How does a small protein grip a surface made of loops, where aromatic rings lie among charged and polar side chains? The rings offer nonpolar surface to cover, while their polar neighbours need water or a hydrogen-bonding partner. This is the problem posed by a site on a pentapeptide repeat-containing protein from Thiolapillus sp., approached here with a 71-residue minibinder. All structures and binding effects below are computed, and none is measured.

Target sequence: MKILLFISLLPVITSAWSASPGTPERGNCDKPMPETDLRHCSFAGKRIDGLDIQGAVLNGVDFSNARLNGCNLSGASLKEANLKWAFLTDCTIRKADFLEAELFHTTFDGSVLDGSRFVGADMFGANLNDVSARDANFQDAYMKDIAMDRE

Starting binder: MILEVELETEEGTYTVEIDTEKIPDKMVSIEDLSDEEFLNDAVNYAIKLLKLNEGIDIFASDADVEVRQIG

Folding the sequences together gives this model.
Amino acid sequence: MKILLFISLLPVITSAWSASPGTPERGNCDKPMPETDLRHCSFAGKRIDGLDIQGAVLNGVDFSNARLNGCNLSGASLKEANLKWAFLTDCTIRKADFLEAELFHTTFDGSVLDGSRFVGADMFGANLNDVSARDANFQDAYMKDIAMDRE
Amino acid sequence: MILEVELETEEGTYTVEIDTEKIPDKMVSIEDLSDEEFLNDAVNYAIKLLKLNEGIDIFASDADVEVRQIG
């Protein structure tokens, strides 16, 4: 009855502590959710229609050859992510961060890229047909051989 | 060079002609059929063309693939 009762009162339950603002919690790779940390995941070669991971942290994540039709990546961080040969068609991708991402032959057709950052990205052969890219930043992006409609 | 990429799948066999000038990387390109990275890029480009032009959605892992130079 003595000392052990003090141990059973451990405040391990006080972990109602939430992550600080801007520090997302670790996400579930099998059920990716908005505003989570998904940096431990791979989506290479996967088809996920209507994927909503807005505000997620996806830096360095492998999306090569993925098919993400109708996705929402708005506000996501995809710095140095691998999107080679990926299809991000009819997606909403506002204010996403693709700093130094690999976008080699990536297809964005029908997507909204407004306010997104493509600084230093490799965009060789990317498809940008029927996209909106208002206020997007392509500084130092490698954009040789891109397909783009006459907008 | 012009390559012919043949993809044999459960649903059929598809043949795509590609121009290797559409698949160079940022470094000096090695257009050599014995180079695995070059072959992978050729296959991925053929798959991209099938999807964009024909609506045929193939994953390379689901196909038996043969690549040969024809031009």
């Amino acid at each position: 009855m003595k000392i052990l009762l003090f141990i059973s009162l451990l405040p391990v339950i006080t972990s109602a502590w939430s992550a600080s603002p801007g520090t997302p919690e670790r996400g579930n790779c099998d059920k990716p959710m908005p505003e989570t940390d998904l940096r431990h995941c791979s989506f290479a070669g996967k088809r996920i229609d209507g994927l909503d991971i807005q505000g997620a942290v996806l830096n360095g994540v492998d999306f090569s050859n993925a098919r993400l039709n109708g996705c929402n990546l708005s506000g996501a961080s995809l710095k140095e992510a691998n999107l080679k040969w990926a299809f991000l068609t009819d997606c909403t991708i506002r204010k996403a961060d693709f700093l130094e991402a690999e976008l080699f032959h990536t297809t964005f057709d029908g997507s909204v890229l407004d306010g997104s950052r493509f600084v230093g990205a490799d965009m060789f052969g990317a498809n940008l047909n029927d996209v909106s890219a208002r206020d997007a930043n392509f500084q130092d992006a490698y954009m040789k051989d891109i397909a783009m409609d006459r907008e | 060079m012009i390559l012919e990429v043949e993809l044999e799948t459960e649903e059929g066999t598809y043949t795509v002609e590609i121009d290797t000038e559409k698949i160079p990387d940022k470094m000096v390109s090695i257009e050599d059929l014995s180079d695995e990275e070059f072959l992978n890029d050729a296959v991925n480009y053929a798959i991209k063309l099938l999807k964009l032009n024909e609506g045929i959605d193939i994953f390379a892992s689901d196909a038996d693939v043969e690549v040969r130079q024809i031009g």

In the starting model, the binder's first helix lies against target Trp85, Phe87 and His105. A loop before the helix reaches target Asp122, Phe124 and Tyr142, and a loop after it meets target Arg47 and Arg67. Every mutation is in the binder. Each mutant is made from, and compared with, the current lead, which at first is the starting design.

## Mutant 1: Asn44→Val

Asn44, in the first helix, rests against target Trp85. Is the Asn44→Val mutant predicted to bind more strongly than the current lead?

Result: No, far more weakly. It has no reliable bound pose, so new contacts cannot be read. Valine's branched side chain may suit the helix, or the neighbouring ring, poorly.

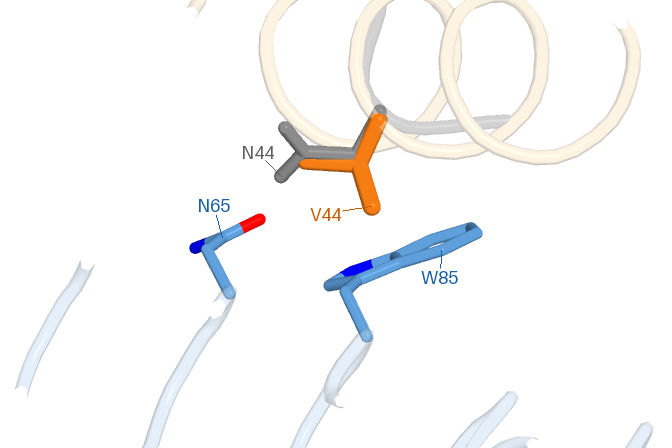
Asn44→Val with target Asn65 and Trp85, showing the old side chain in gray, the new one in orange and target residues in blue. Only one of the repeated predictions is pictured each time, with dashes for its possible hydrogen bonds; a bond that most other predictions lack is treated as absent in the text.

## Mutant 2: Lys26→Leu

Loop residue Lys26 touches target Asp122 and Tyr142. Would Lys26→Leu count as an affinity-maturing change?

Result: No, it sharply erodes predicted affinity. The model cannot place the binder with confidence. Removing a positive charge beside an acidic target residue is a plausible cause.

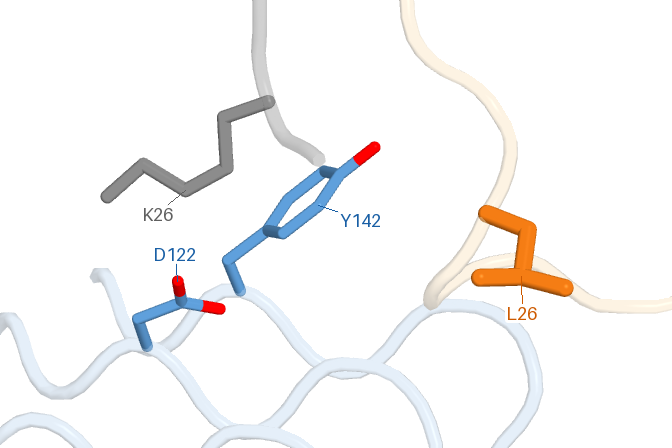
Lys26→Leu with target Asp122 and Tyr142.

## Mutant 3: Arg68→Glu

Arg68, on the third strand, makes no lasting contact with the target. Is Arg68→Glu bad news for binding?

Result: No, good news: predicted binding rises greatly, and this mutant becomes the current lead. Glu68 also stays off the interface, but binder Ile23 now meets target Trp85. The charge reversal may act indirectly, through the fold or the overall charge.

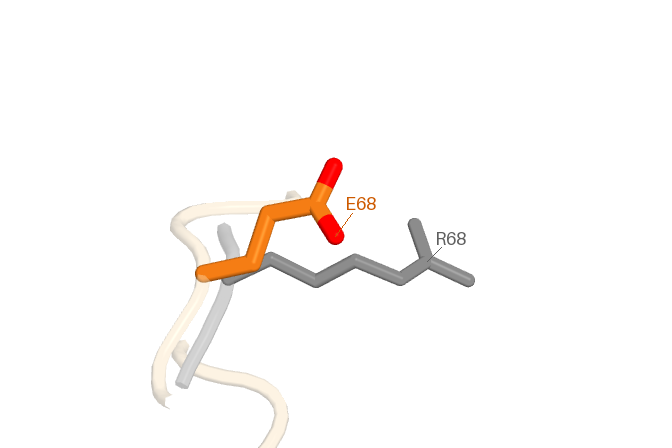
Arg68→Glu, with no target residue near enough to draw.

## Mutant 4: Met27→Asn

Met27 sits in a loop without a steady target partner. How does Met27→Asn change affinity?

Result: It probably lowers it, according to the model. Asn27 finds no partner either, and binder Ile23 loses its contact with target Trp85, suggesting that the loop shifts.

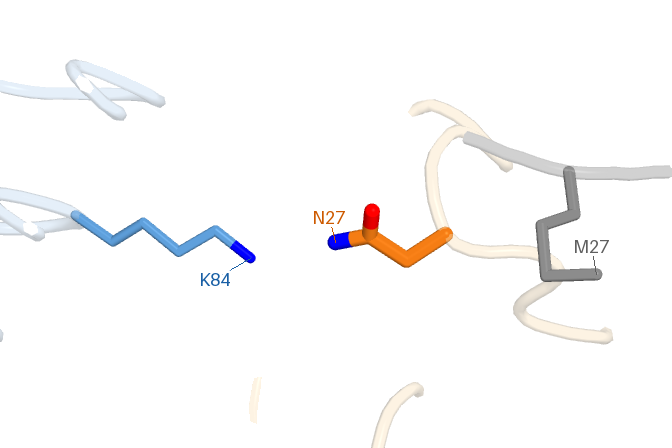
Met27→Asn with target Lys84.

## Mutant 5: Asp41→Leu

Helix residue Asp41 lies against target Trp85 and hydrogen-bonds to it. If the Asp41→Leu mutant were made, would it lose grip?

Result: Yes, its grip is expected to loosen greatly. Leu41 only grazes target Trp85 and Phe104, and binder Ile23 leaves Trp85. Leucine's side chain cannot hydrogen-bond, and its nonpolar surface apparently fails to compensate.

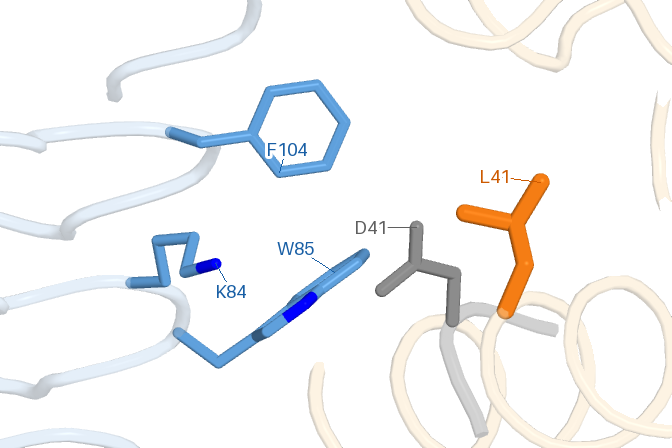
Asp41→Leu with target Lys84, Trp85 and Phe104.

## Mutant 6: Thr15→Val

Thr15, on the second strand, is outside the interface. Does Thr15→Val raise, lower or preserve binding?

Result: It roughly preserves predicted binding and is not carried forward. Val15 is similar in shape and likewise makes no steady contact. Binder Lys51 comes near the like-charged target Arg47, at no evident cost.

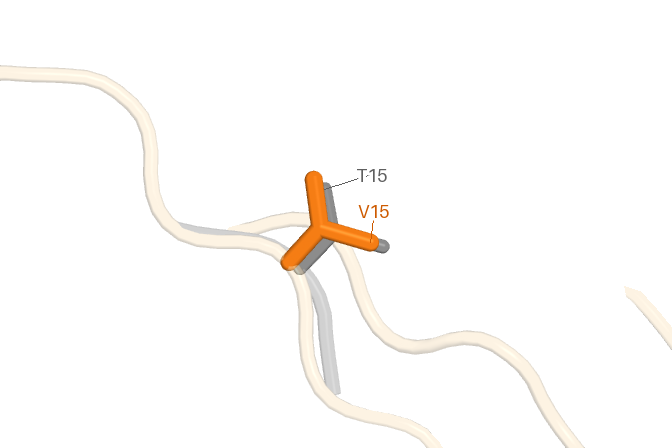
Thr15→Val, with no target residue within drawing range.

## Mutant 7: Lys26→Arg

In the current lead, Lys26 forms a salt bridge with target Glu102. Is the Lys26→Arg mutant a stronger binder?

Result: No, it is predicted to be weaker. Arg26 pairs with target Asp122 instead and touches Tyr142. Meanwhile binder Lys22 loses its backbone hydrogen bond to target His105, and binder Ile23 leaves target Trp85. The charge survives, but the larger side chain may pull the loop out of position.

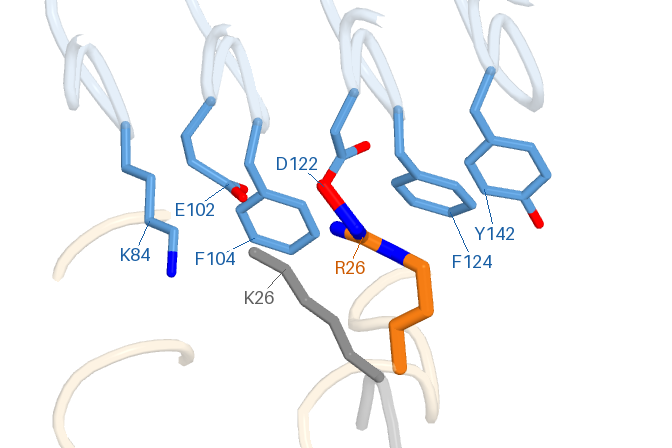
Lys26→Arg with target residues including Glu102, Asp122 and Tyr142.

## Mutant 8: Lys22→Asn

Loop residue Lys22 forms a salt bridge with target Asp145 and a backbone hydrogen bond to target His105. Would Lys22→Asn mature affinity?

Result: No, computed affinity erodes badly, and no dependable pose emerges. Neutral asparagine cannot keep the salt bridge and may also change the backbone's preferred shape.

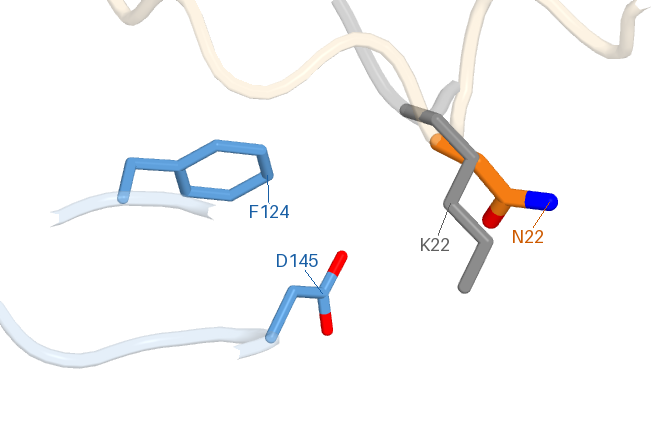
Lys22→Asn with target Phe124 and Asp145.

## Mutant 9: Asp41→Asn, Glu54→Met, Phe59→Asp

In the helix, Asp41 hydrogen-bonds to target Trp85, while Glu54 has no regular partner. Loop residue Phe59 lies against target Arg47 and Arg67. Are these three mutations bad news for binding?

Result: Yes, predicted binding suffers heavily, and the pose becomes uncertain. Losing the charge at 41 or the ring at 59 could be responsible, but the effects cannot be separated.

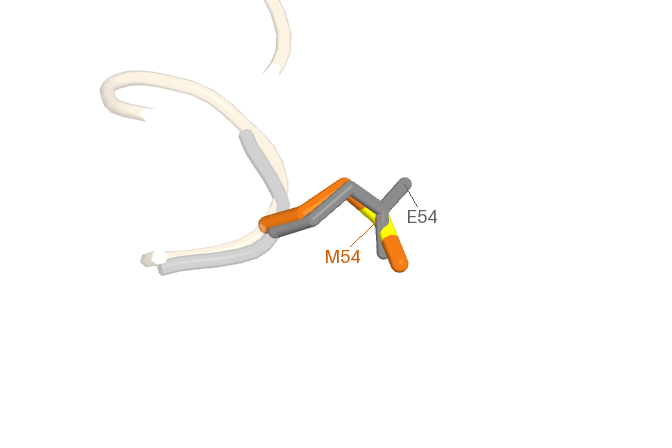
Glu54→Met, with no target residue close enough to show.

## Mutant 10: Val28→Asn

Val28 is a loop residue with no persistent target contact. How does Val28→Asn change affinity?

Result: It probably raises it, by the model's estimate, and this mutant becomes the current lead, keeping Glu68. Asn28 makes no steady contact either, so the contacts do not explain the gain.

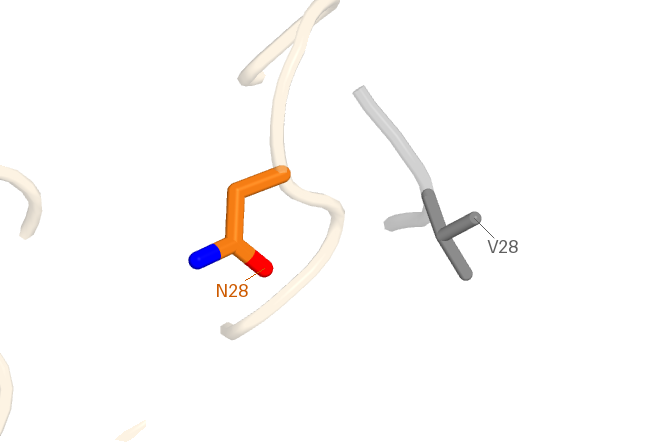
Val28→Asn, with no target residue near enough to draw.

## Mutant 11: Val43→Thr

Val43 belongs to the first helix but does not engage the target. Would the Val43→Thr mutant lose grip?

Result: No, its modelled grip stays about the same, and the current lead stands. Thr43 also stays clear of the target. Binder Lys26 loses its salt bridge to target Asp122, and binder Asp41 its hydrogen bond to target Trp85, so neither bond seems indispensable.

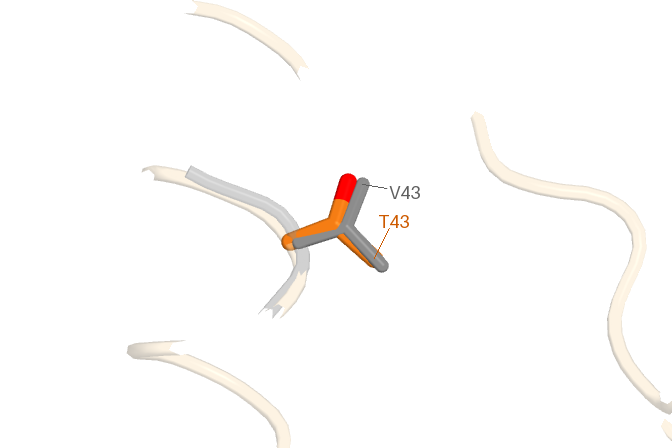
Val43→Thr, with no target residue within drawing range.

## Mutant 12: Thr15→Val, Pro24→Ile, Ile30→Thr

Loop residue Pro24 rests on target Phe104 and Phe124. Strand residue Thr15 and loop residue Ile30 lack steady contacts. Do these mutations together raise, lower or preserve binding?

Result: They roughly preserve predicted binding and are not kept. Ile24 just brushes target Phe124, while Val15 and Thr30 remain uninvolved. Binder Lys22 and Lys26 lose their salt bridges, and binder Lys48 its packing against target His105. The contacts do not show why these losses are tolerated.

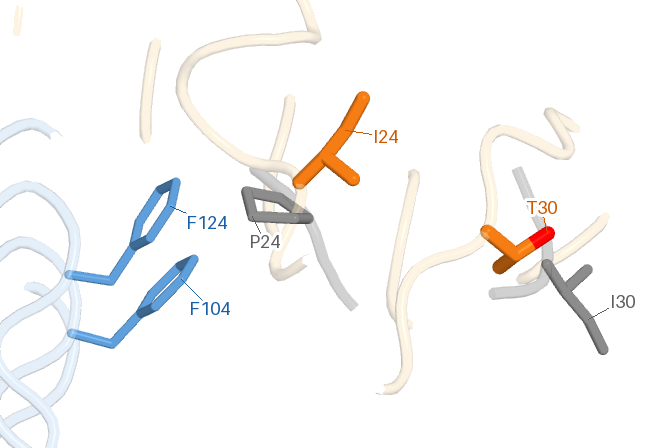
Pro24→Ile and Ile30→Thr with target Phe104 and Phe124.

## Mutant 13: Asp41→Ile, Asn44→Met, Leu52→Ser

Along the helix, Asp41 and Asn44 contact target Trp85, and Leu52 contacts target Phe87. Is this triple mutant a stronger binder than the current lead?

Result: No, it is predicted to be far weaker, with no trustworthy pose. This echoes the earlier losses from nonpolar residues at 41 and 44, although no single mutation can be blamed here.

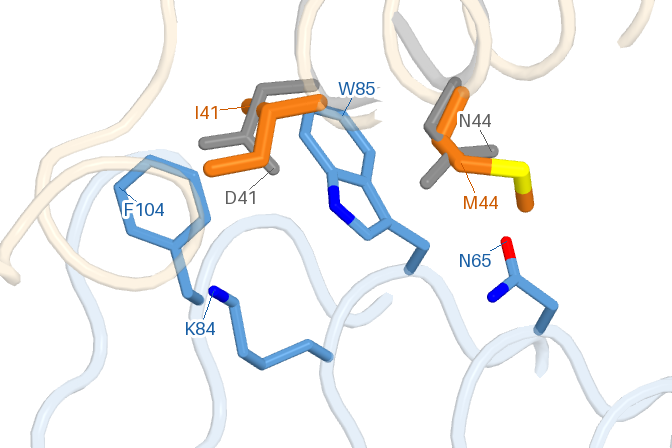
Asp41→Ile and Asn44→Met with target Asn65, Lys84, Trp85 and Phe104.

## Mutant 14: Ile23→Val

Loop residue Ile23 leans on target Trp85. Would Ile23→Val be an affinity-maturing change?

Result: No, predicted affinity falls steeply. Val23 has no stable contact, and the loop's other contacts rearrange. Binder Lys22 loses target His105 and Asp145, binder Pro24 trades target Phe104 for Asp145, and binder Lys26 meets target Phe104 and Phe124. One carbon shorter, valine may be unable to reach the ring and anchor the loop.

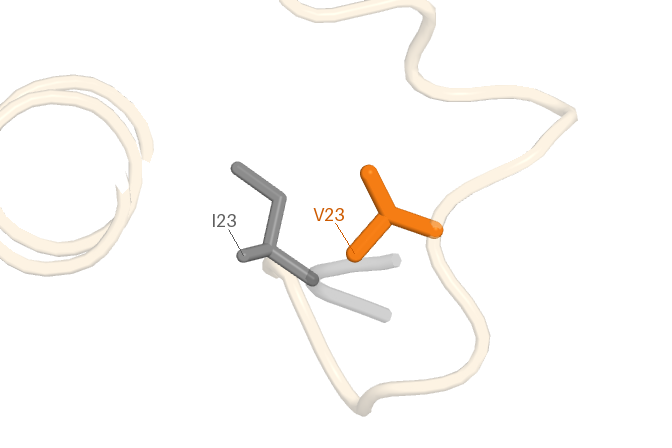
Ile23→Val, with no target residue close enough to show.

## Mutant 15: Lys51→Ile, Leu52→Ile, Phe59→Leu

Helix residues Lys51 and Leu52 touch target Phe87, while Phe59 covers target Gly45, Arg47 and Arg67. Is this trio of mutations bad news for binding?

Result: No, the prediction is neutral news, and the current lead stays. Ile51 keeps the Phe87 contact, Ile52 only skims that region, and Leu59 retains just Arg67. A new hydrogen bond from binder Asn44 to target Asn65 may offset the thinner packing.

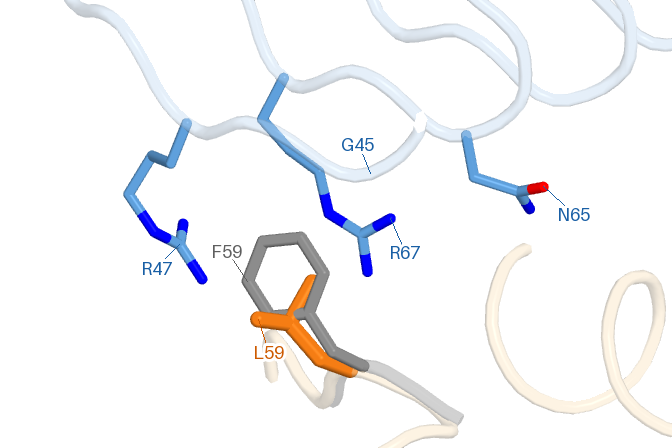
Phe59→Leu with target Gly45, Arg47, Asn65 and Arg67.

## Mutant 16: Lys26→Asn, Lys51→Leu, Asp57→Trp

Lys26 pairs with target Asp122 and touches Tyr142, Lys51 meets target Phe87, and loop residue Asp57 forms salt bridges with target Arg47 and Arg67. How do these mutations change affinity?

Result: They probably lower it greatly, and the model finds no convincing pose. Removing complementary charges from both loops is a plausible reason, though each mutation's share is unknown.

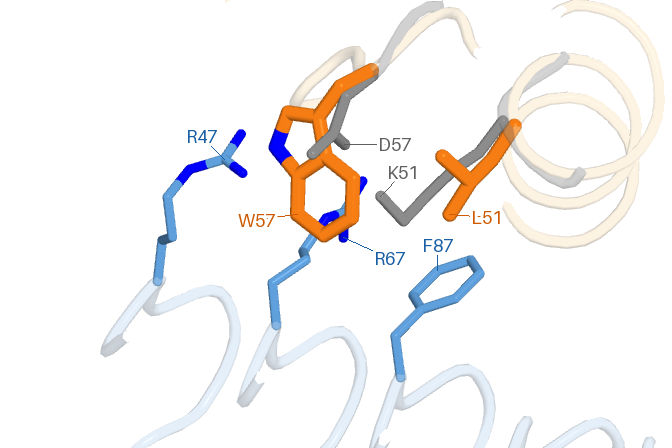
Asp57→Trp and Lys51→Leu with target Arg47, Arg67 and Phe87.

## Mutant 17: Pro24→Ile, Met27→Asn, Lys51→Met

In the loop, Pro24 contacts target Phe104 and Phe124, and Met27 has no steady partner. Helix residue Lys51 contacts target Phe87. Would this triple mutant lose grip?

Result: No, its predicted grip tightens, and it becomes the current lead. Met51 lies against Phe87, Ile24 grazes Phe124, and Asn27 stays free. Binder Lys22 and Lys26 lose their salt bridges, binder Leu52 leaves Phe87, and binder Asp25 nears the like-charged target Asp122.

These contacts do not explain the gain. Methionine may suit the ring better than lysine, but no mutant isolates that change. Met27→Asn alone lowers predicted binding in an earlier lead, so its cost either depends on context or is outweighed here.

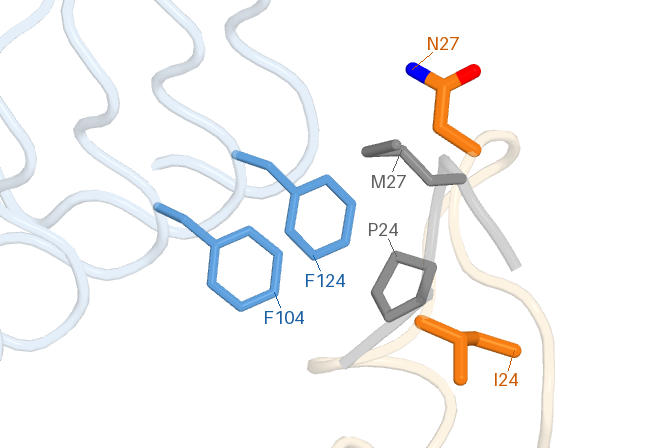
Pro24→Ile and Met27→Asn with target Phe104 and Phe124.

## What this target wants

Mutant 17 is the best design overall and is predicted to bind far better than the start. It carries Pro24→Ile, Met27→Asn, Val28→Asn, Lys51→Met and Arg68→Glu, and its interface is modelled with confidence.

Final binder: MILEVELETEEGTYTVEIDTEKIIDKNNSIEDLSDEEFLNDAVNYAIKLLMLNEGIDIFASDADVEVEQIG

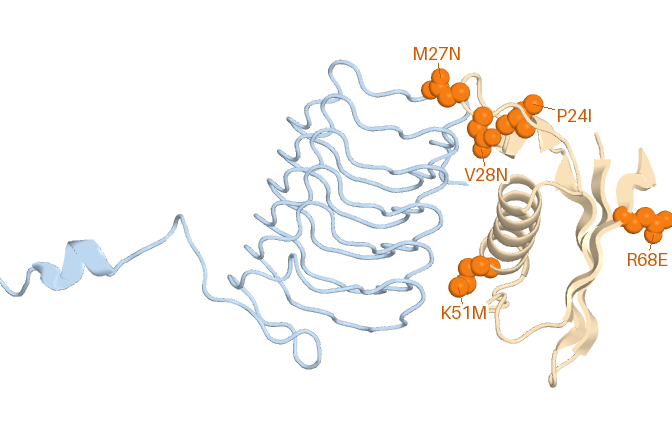
The final complex, with the target in pale blue, the binder in pale orange and side chains that differ from the start as orange spheres.

The predictions favor a binder that surrounds target Trp85 with mixed chemistry: isoleucine at 23, small polar side chains at Asp41 and Asn44, and the ring of Tyr45. Binder Lys48 lies against target Trp85 and Phe87 while hydrogen-bonding to His105, Gly125 and Asn127. Positions 45 and 48 are never mutated, so their importance is inferred from contacts alone.

Beside target Phe87, binder position 51 accepts a nonpolar side chain such as methionine or isoleucine. Target Arg47 and Arg67 are met by the negative charge of binder Asp57 and the bulk of Phe59, with the Ile58 backbone also bonding to Arg67. Mutations at 51, 57 and 59 appear only in combinations, so these preferences are tentative. In the other loop, the predictions favor lysine at 22, whose backbone bonds to target His105, and at 26, even though their salt bridges come and go.

The models argue against shortening Ile23, replacing those loop lysines, or making 41 and 44 nonpolar merely because a ring is nearby. They also reward looking beyond the interface, since Glu68 and Asn28 each improve predicted binding without steadily touching the target.